Designing a helical minibinder against a DapH/DapD/GlmU-related protein

This site asked a binder to cover exposed hydrophobic side chains and glycine-rich loops while also satisfying the histidines and backbone polar groups among them. The target was a DapH/DapD/GlmU-related protein from an uncultured Eubacterium species, possibly a single domain of it. All structures and outcomes here are predictions, with no affinity measurements behind them.

Target sequence: MLPHGIKGVHISKNAVIGKGCTIFHHCTIGSNTFGDSKHTGSPIIGDNVFIGAGAIIIGGIRIGDNVRIGAGCIVSDDIPDNATVVMPKPVVIEHSSYRCNKYKLIK

Starting binder, 78 residues: SLAHRYQQVTERLAELSERAGLSDDEMDLLAQVLVAVHKGDPKKAERAIKRVRKILSDEDFREFMGIVNALRAAVAAQ

Backbone model:
């Protein structure tokens, strides 16, 4: 399913995409043609995969069933079934006491 | 955020591809440059960039290198 139509979505003709997938705008699902690459070829994507806006999936890799790929992720290795791919999150450091920050808009 | 910077990079790539009317093979080559940069493989990135230079106009190549450099900056900020 293409919730935003086909705007900016590139899918290589040799890519395989399973049933029930959701593909957001600006995604690239394409081949790796470098002969020295571990994953030459085109992606094989399983069923019920969610592909967030702007994700890039390149090479002869397997994306398992029920995978969620976060927006802007660049994926070039196999992803097992039921996994979620995300970009690194910010580190949150909690403090037990008040700290004054002149430029924060928090309270 | 890192995710926002990556999404901006990939959006710019998709817009360039649409504007330049790139074939499937040409788009795959551009995306492979971004993969090489993301994985920290500068030799592969440079080889792929040389091939991209041969298929894009001067104007489109300038924009493409802007995209590559934005991704390099995002990777360095990790």
């Amino acid at each position: 399913m293409l919730p935003h139509g086909i705007k900016g979505v590139h899918i290589s003709k040799n890519a395989v995409i399973g049933k029930g997938c959701t593909i957001f705008h600006h995604c690239t699902i394409g081949s790796n043609t470098f002969g020295d690459s571990k994953h030459t070829g085109s992606p094989i994507i399983g069923d019920n995969v969610f592909i967030g806006a702007g994700a890039i999936i390149i090479g002869g890799i397997r994306i398992g069933d029920n995978v969620r790929i976060g927006a802007g992720c660049i994926v070039s290795d196999d992803i097992p079934d039921n996994a979620t791919v995300v970009m690194p999150k910010p580190v949150v450091i909690e403090h037990s006491s008040y700290r004054c920050n002149k430029y924060k808009l928090i309270k | 955020s890192l995710a926002h910077r990556y999404q901006q990079v990939t959006e710019r790539l998709a817009e360039l591809s649409e504007r330049a009317g790139l074939s499937d093979d040409e788009m795959d080559l551009l995306a492979q440059v971004l993969v090489a940069v993301h994985k920290g493989d500068p030799k592969k990135a440079e080889r792929a960039i040389k091939r991209v230079r041969k298929i894009l106009s001067d104007e489109d190549f300038r924009e493409f290198m802007g995209i590559v450099n934005a991704l390099r900056a995002a990777v360095a900020a990790q």

In the starting model, binder helix 1 ran from the target's Met87 and Pro88 past Gly54 to His26. Helix 2 crossed the target's His10, Ile58 and the loop from Ser31 to Phe34, which helix 3 also reached. This design was the first reference, and each variant was built on and compared with the best design up to that point.

R47N left the modelled interaction essentially unchanged and was not kept. The binder's Arg47, on helix 3, had formed a salt bridge with target Asp36, whereas asparagine made no steady contact. The ion pair apparently contributed little, as is common when charges remain exposed to water.

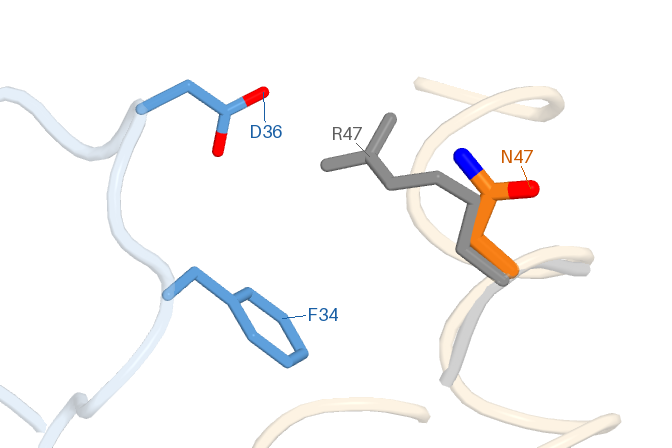
R47N near target Phe34 and Asp36, with the old side chain in gray, the new one in orange and target residues in blue. Here and below, any dashes link polar atoms that lie close in one sampled model; the text counts only contacts that most of the models share.

With L2Y the modelled interaction got weaker. Tyrosine at the start of helix 1 lay against target Met87 and Pro88 just as leucine had, but binder Tyr6 lost touch with target Gly72. The larger ring may have shifted this end of the helix.

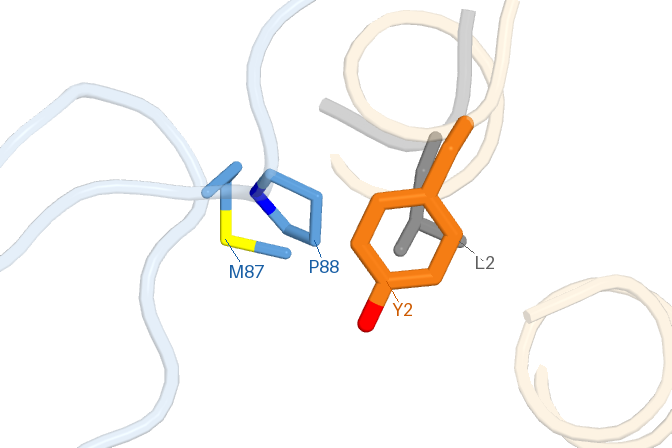
L2Y beside target Met87 and Pro88.

Q32N was predicted to stabilize the complex and became the reference. On helix 2, glutamine had hydrogen-bonded to target Thr33 and the backbone of Ser31. Asparagine gave up Thr33, kept the Ser31 bond and the packing on target Asn32 and Phe34, and added a hydrogen bond to that Asn32. A shorter neutral amide probably fitted the loop with less flexibility to lose.

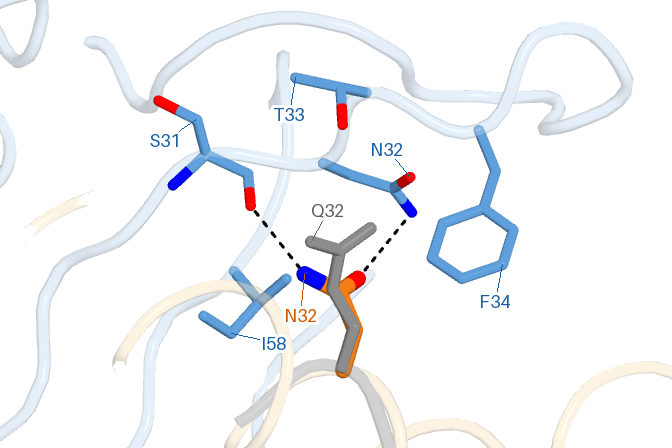
Q32N with target Ser31, Asn32, Thr33, Phe34 and Ile58.

F64Y made no appreciable difference to the prediction and was set aside. Neither ring at this helix 4 position had a steady contact with the target.

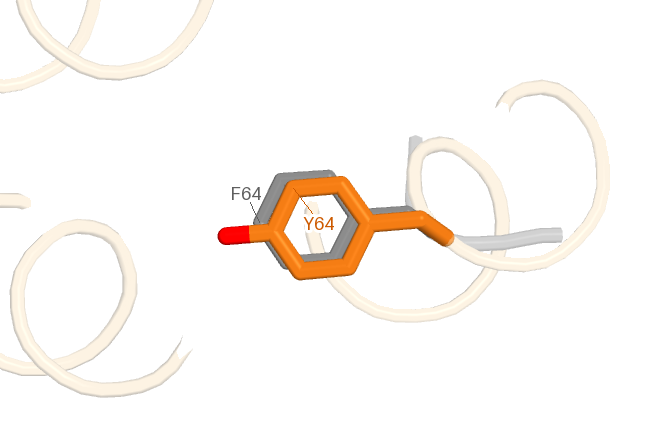
F64Y, with no target residue close enough to be drawn.

A48Q also left predicted stability where it was, so alanine stayed. Both side chains on helix 3 rested on target Phe34, and binder Arg51 now touched that ring too, without evident benefit.

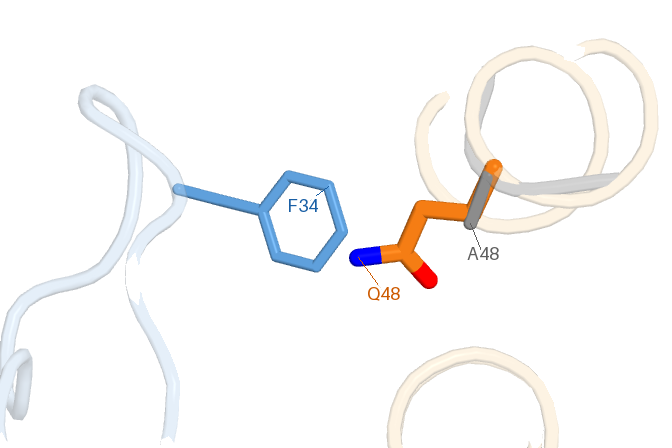
A48Q next to target Phe34.

Q7F+M27Y weakened the modelled interaction. On helix 1, Gln7 had only grazed the target, while phenylalanine reached its His25, His26, Ala53 and Gly54. On helix 2, tyrosine kept methionine's packing on target His10 and Thr28 and added a hydrogen bond to Thr28. However, binder Thr10 exchanged target Ile56 for His26, and binder Ala14 lost His26. The added bulk may have displaced helix 1, though neither mutation could be blamed individually.

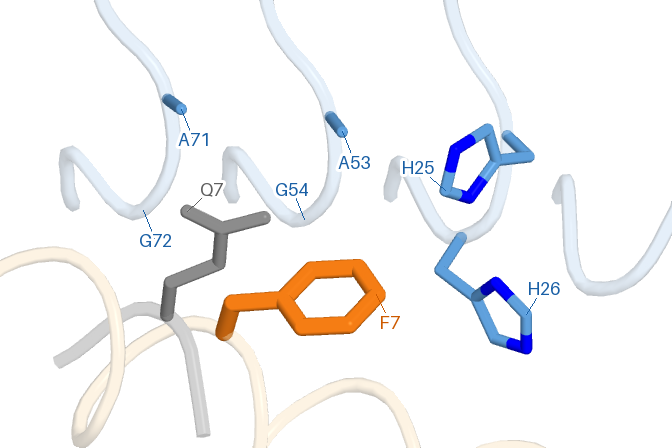
Q7F with target His25, His26, Ala53, Gly54, Ala71 and Gly72.

L13N+H38N made the modelled interaction stronger, and both mutations passed into the reference. Leu13 on helix 1 had scarcely reached target Ile56, and its replacement had no steady contact. Asn38 on helix 2 leaned on target Ile74, as histidine had. Binder Val35 gained target Ser76, while binder Leu2 and Met27 lost target Met87 and Thr28, respectively. These small shifts did not explain the gain or show which mutation produced it.

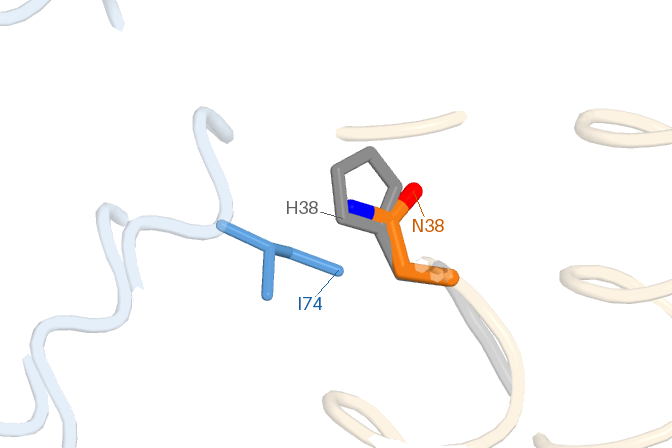
H38N beside target Ile74.

D28E was predicted to destabilize the complex. The binder's Asp28, on helix 2, had hydrogen-bonded to target His10 and the Ser31 backbone while lying against Gly30. Glutamate preserved these contacts and added a further bond to Ser31, but binder Glu11 lost target His26 and binder Val35 lost Ser76. Despite new contacts elsewhere, the extra methylene seemed to hold the binder in a less favorable position.

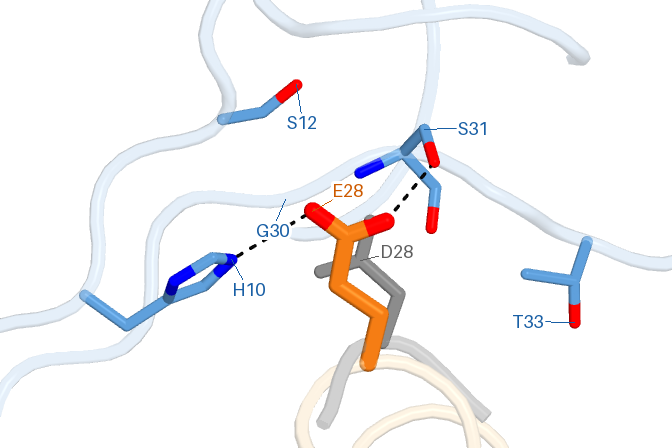
D28E with target His10, Ser12, Gly30, Ser31 and Thr33.

For D28Q the predicted loss of stability was large. The variant could not be placed reliably on the target, so its contacts could not be interpreted. Together with the glutamate result, this suggested that both the short reach and the charge of aspartate mattered beside target His10.

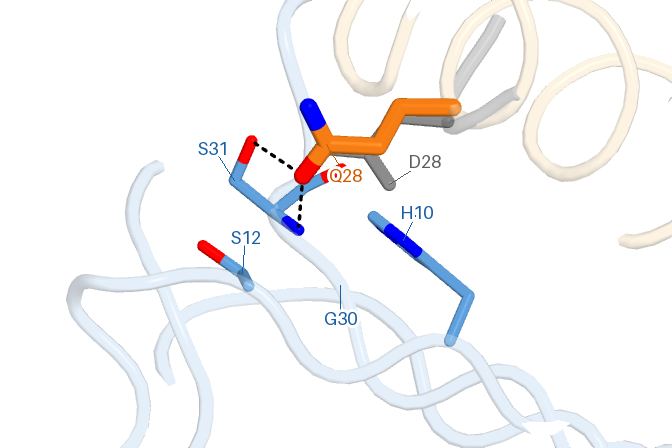
D28Q near target His10, Ser12, Gly30 and Ser31.

L2D+K44N gave a weaker modelled interaction. The binder's Leu2 had sat on target Pro88, whereas aspartate hardly reached it or Met87. On helix 3, Lys44 had only brushed target Asp36 and Ser37, and asparagine made no steady contact. Binder Asn32 also lost its packing on target Asn32. A carboxylate beside a nonpolar patch was a plausible cause, but the mutations were not separated.

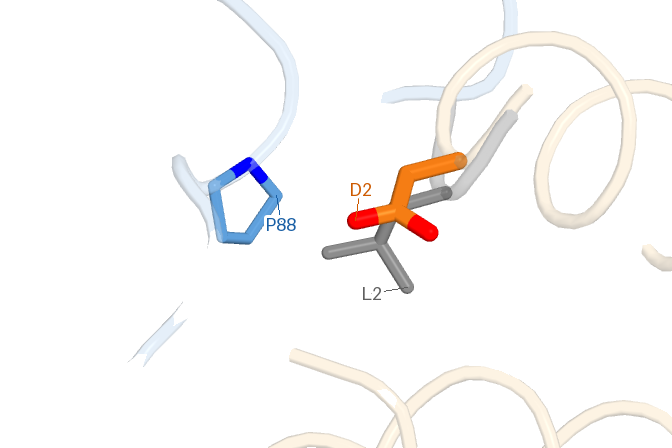
L2D near target Pro88.

L34F was predicted to destabilize the complex severely. Leucine on helix 2 had lain just at the edge of target Ile56 and Ile74, and phenylalanine made proper contact with Ile56. Some contacts appeared elsewhere, but binder Gln7, Thr10 and Leu29 lost target Ala71, Ile74 and Phe34, respectively. The ring probably needed more room than was available and reseated the helices.

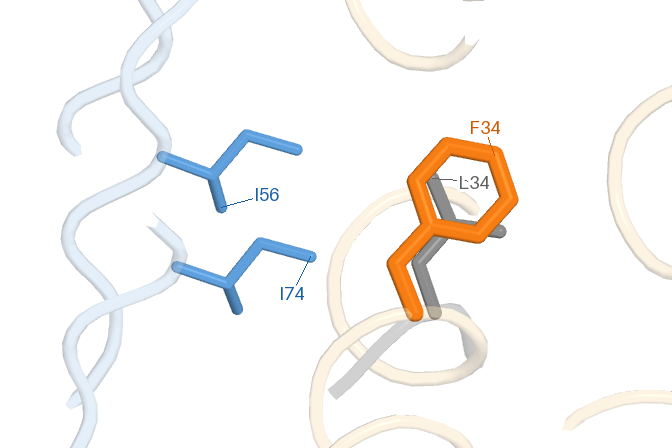
L34F with target Ile56 and Ile74.

The modelled interaction became much weaker with E15N+D24F. Glu15 on helix 1 had rested on target His26, which asparagine barely reached. Phenylalanine replaced Asp24 against target His10 at the start of helix 2, and binder Leu29 lost target Phe34. Each mutation removed an acid next to a histidine, which may have cost favorable electrostatics, although their shares were unknown.

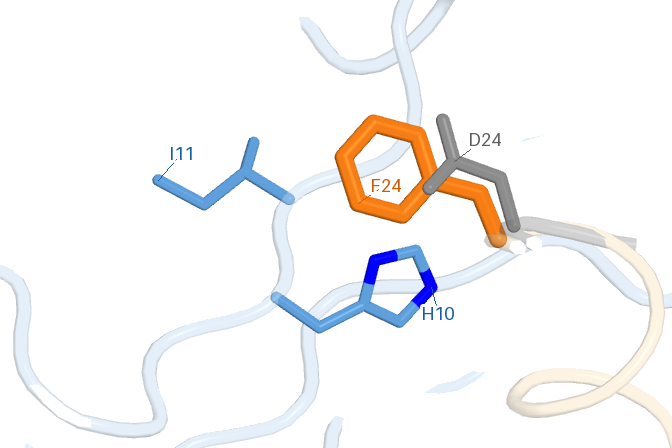
D24F with target His10 and Ile11.

N32D caused a large predicted destabilization and left no trustworthy binding pose. The binder's Asn32 had hydrogen-bonded to the target's Ser31 backbone and Asn32. Aspartate has nearly the same shape but is charged and cannot donate a hydrogen bond, so this loop apparently needed a neutral amide.

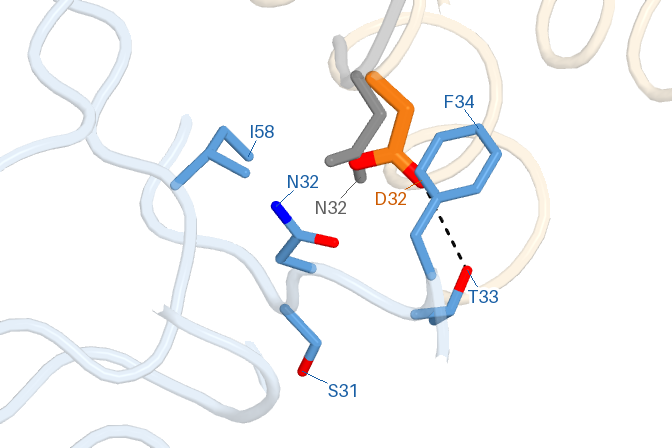
N32D with target Ser31, Asn32, Thr33, Phe34 and Ile58.

Y6P weakened the modelled interaction. Tyrosine on helix 1 had covered target Ile74 and Met87, while proline made no steady contact. Binder Leu2, Ala3 and Gln7 also lost their target partners, consistent with proline disturbing the helix as well as removing the ring.

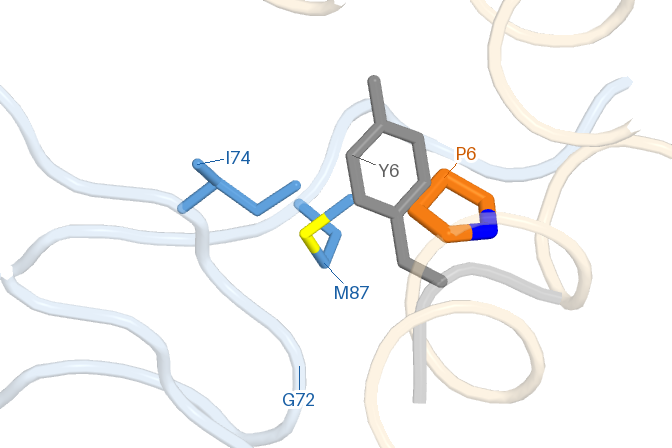
Y6P near target Gly72, Ile74 and Met87.

Under Y6A, predicted stability fell sharply. Alanine still touched target Met87 but no longer reached Ile74, which binder Val35 now contacted. Since alanine suits a helix, the missing ring was the likely cause in both variants. The contacts did not explain why alanine fared worse than proline.

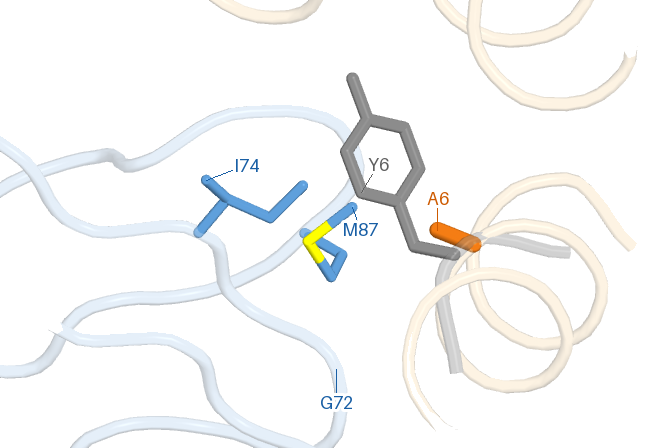
Y6A near target Gly72, Ile74 and Met87.

A14H was about neutral for the modelled interaction and was not adopted. Histidine on helix 1 kept alanine's contact with target His26, reached Gly8 and Val9, and hydrogen-bonded to the Gly8 backbone. The cost of desolvating and ordering the imidazole may have cancelled these gains.

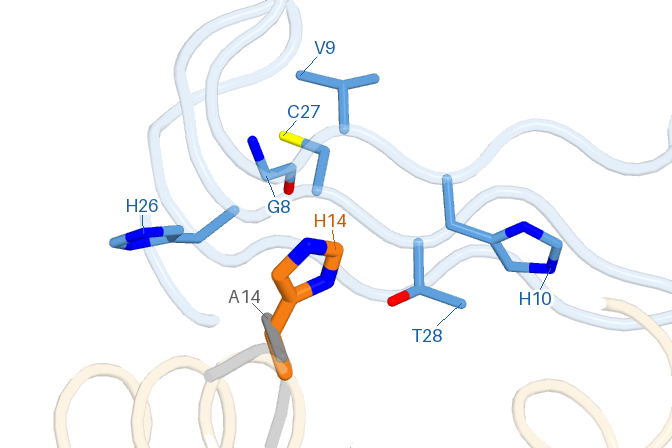
A14H with target Gly8, Val9, His10, His26, Cys27 and Thr28.

L2F was predicted to destabilize the complex. The binder's leucine had packed on target Pro88, but phenylalanine found no steady partner. As with tyrosine, an aromatic ring seemed to fit this end of helix 1 less well than a branched aliphatic chain.

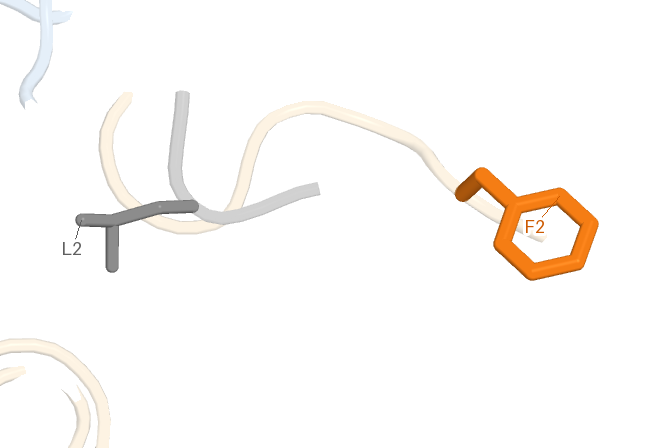
L2F, with the old binder laid onto the new pose and no target residue close enough to be drawn.

K44H+A48L strengthened the modelled interaction, and both mutations were kept. Where binder Lys44 had skimmed target Asp36 and Ser37, histidine packed on target Phe34, and leucine took over alanine's contact with the same ring. Helix 3 probably covered this exposed aromatic side chain better, though neither mutation was tested alone.

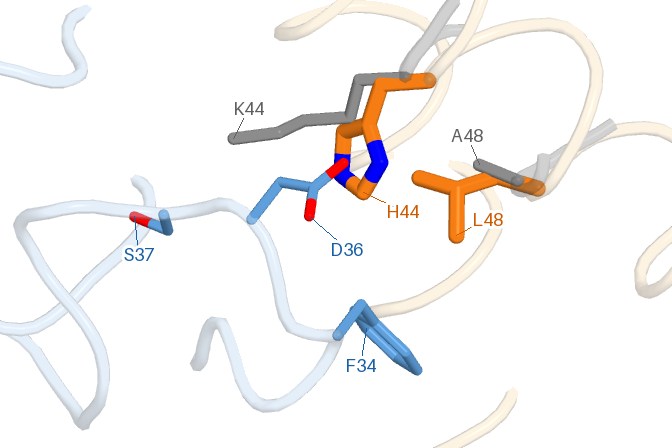
K44H+A48L with target Phe34, Asp36 and Ser37.

The best design overall carried L13N+Q32N+H38N+K44H+A48L. Its modelled interaction was far stronger than that of the starting binder, and its interface was predicted with confidence.

Final binder: SLAHRYQQVTERNAELSERAGLSDDEMDLLANVLVAVNKGDPKHAERLIKRVRKILSDEDFREFMGIVNALRAAVAAQ

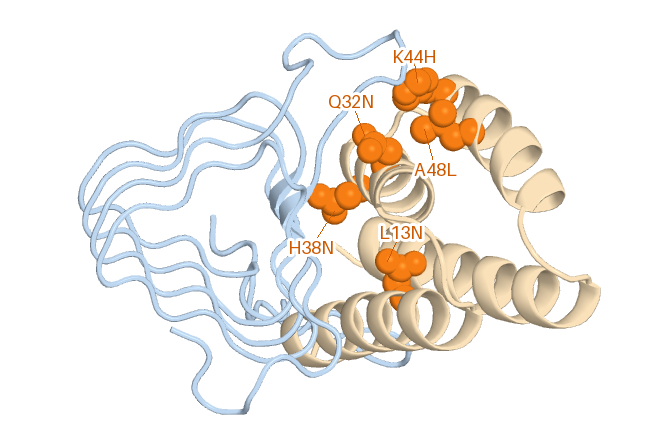
The final complex, with the target in pale blue, the binder in pale orange and side chains that differ from the start as orange spheres.

The predictions favored short, precisely matched polar groups on binder helix 2: aspartate at 28 for target His10 and Ser31, and asparagine at 32 for the adjoining loop. On helix 1 they favored tyrosine at 6 over target Ile74 and Met87, and leucine at 2 against Pro88. Binder Thr10, bonded to the target's Gly54 backbone, and Ala31 and Val35, on target Ile58, were never varied but remained in the interface. Binder His44 and Leu48 around target Phe34 were favored as a pair, as were asparagines at 13 and 38.

The models argued against lengthening binder residue 28, placing an acid at 32, removing the ring at 6, or putting aromatics at 2 or 34. They also disfavored paired aromatics at 7 and 27 and the joint loss of the acids at 15 and 24. Extra contacts alone were a poor guide, and the predictions favored side chains that fitted while leaving the existing anchors in place.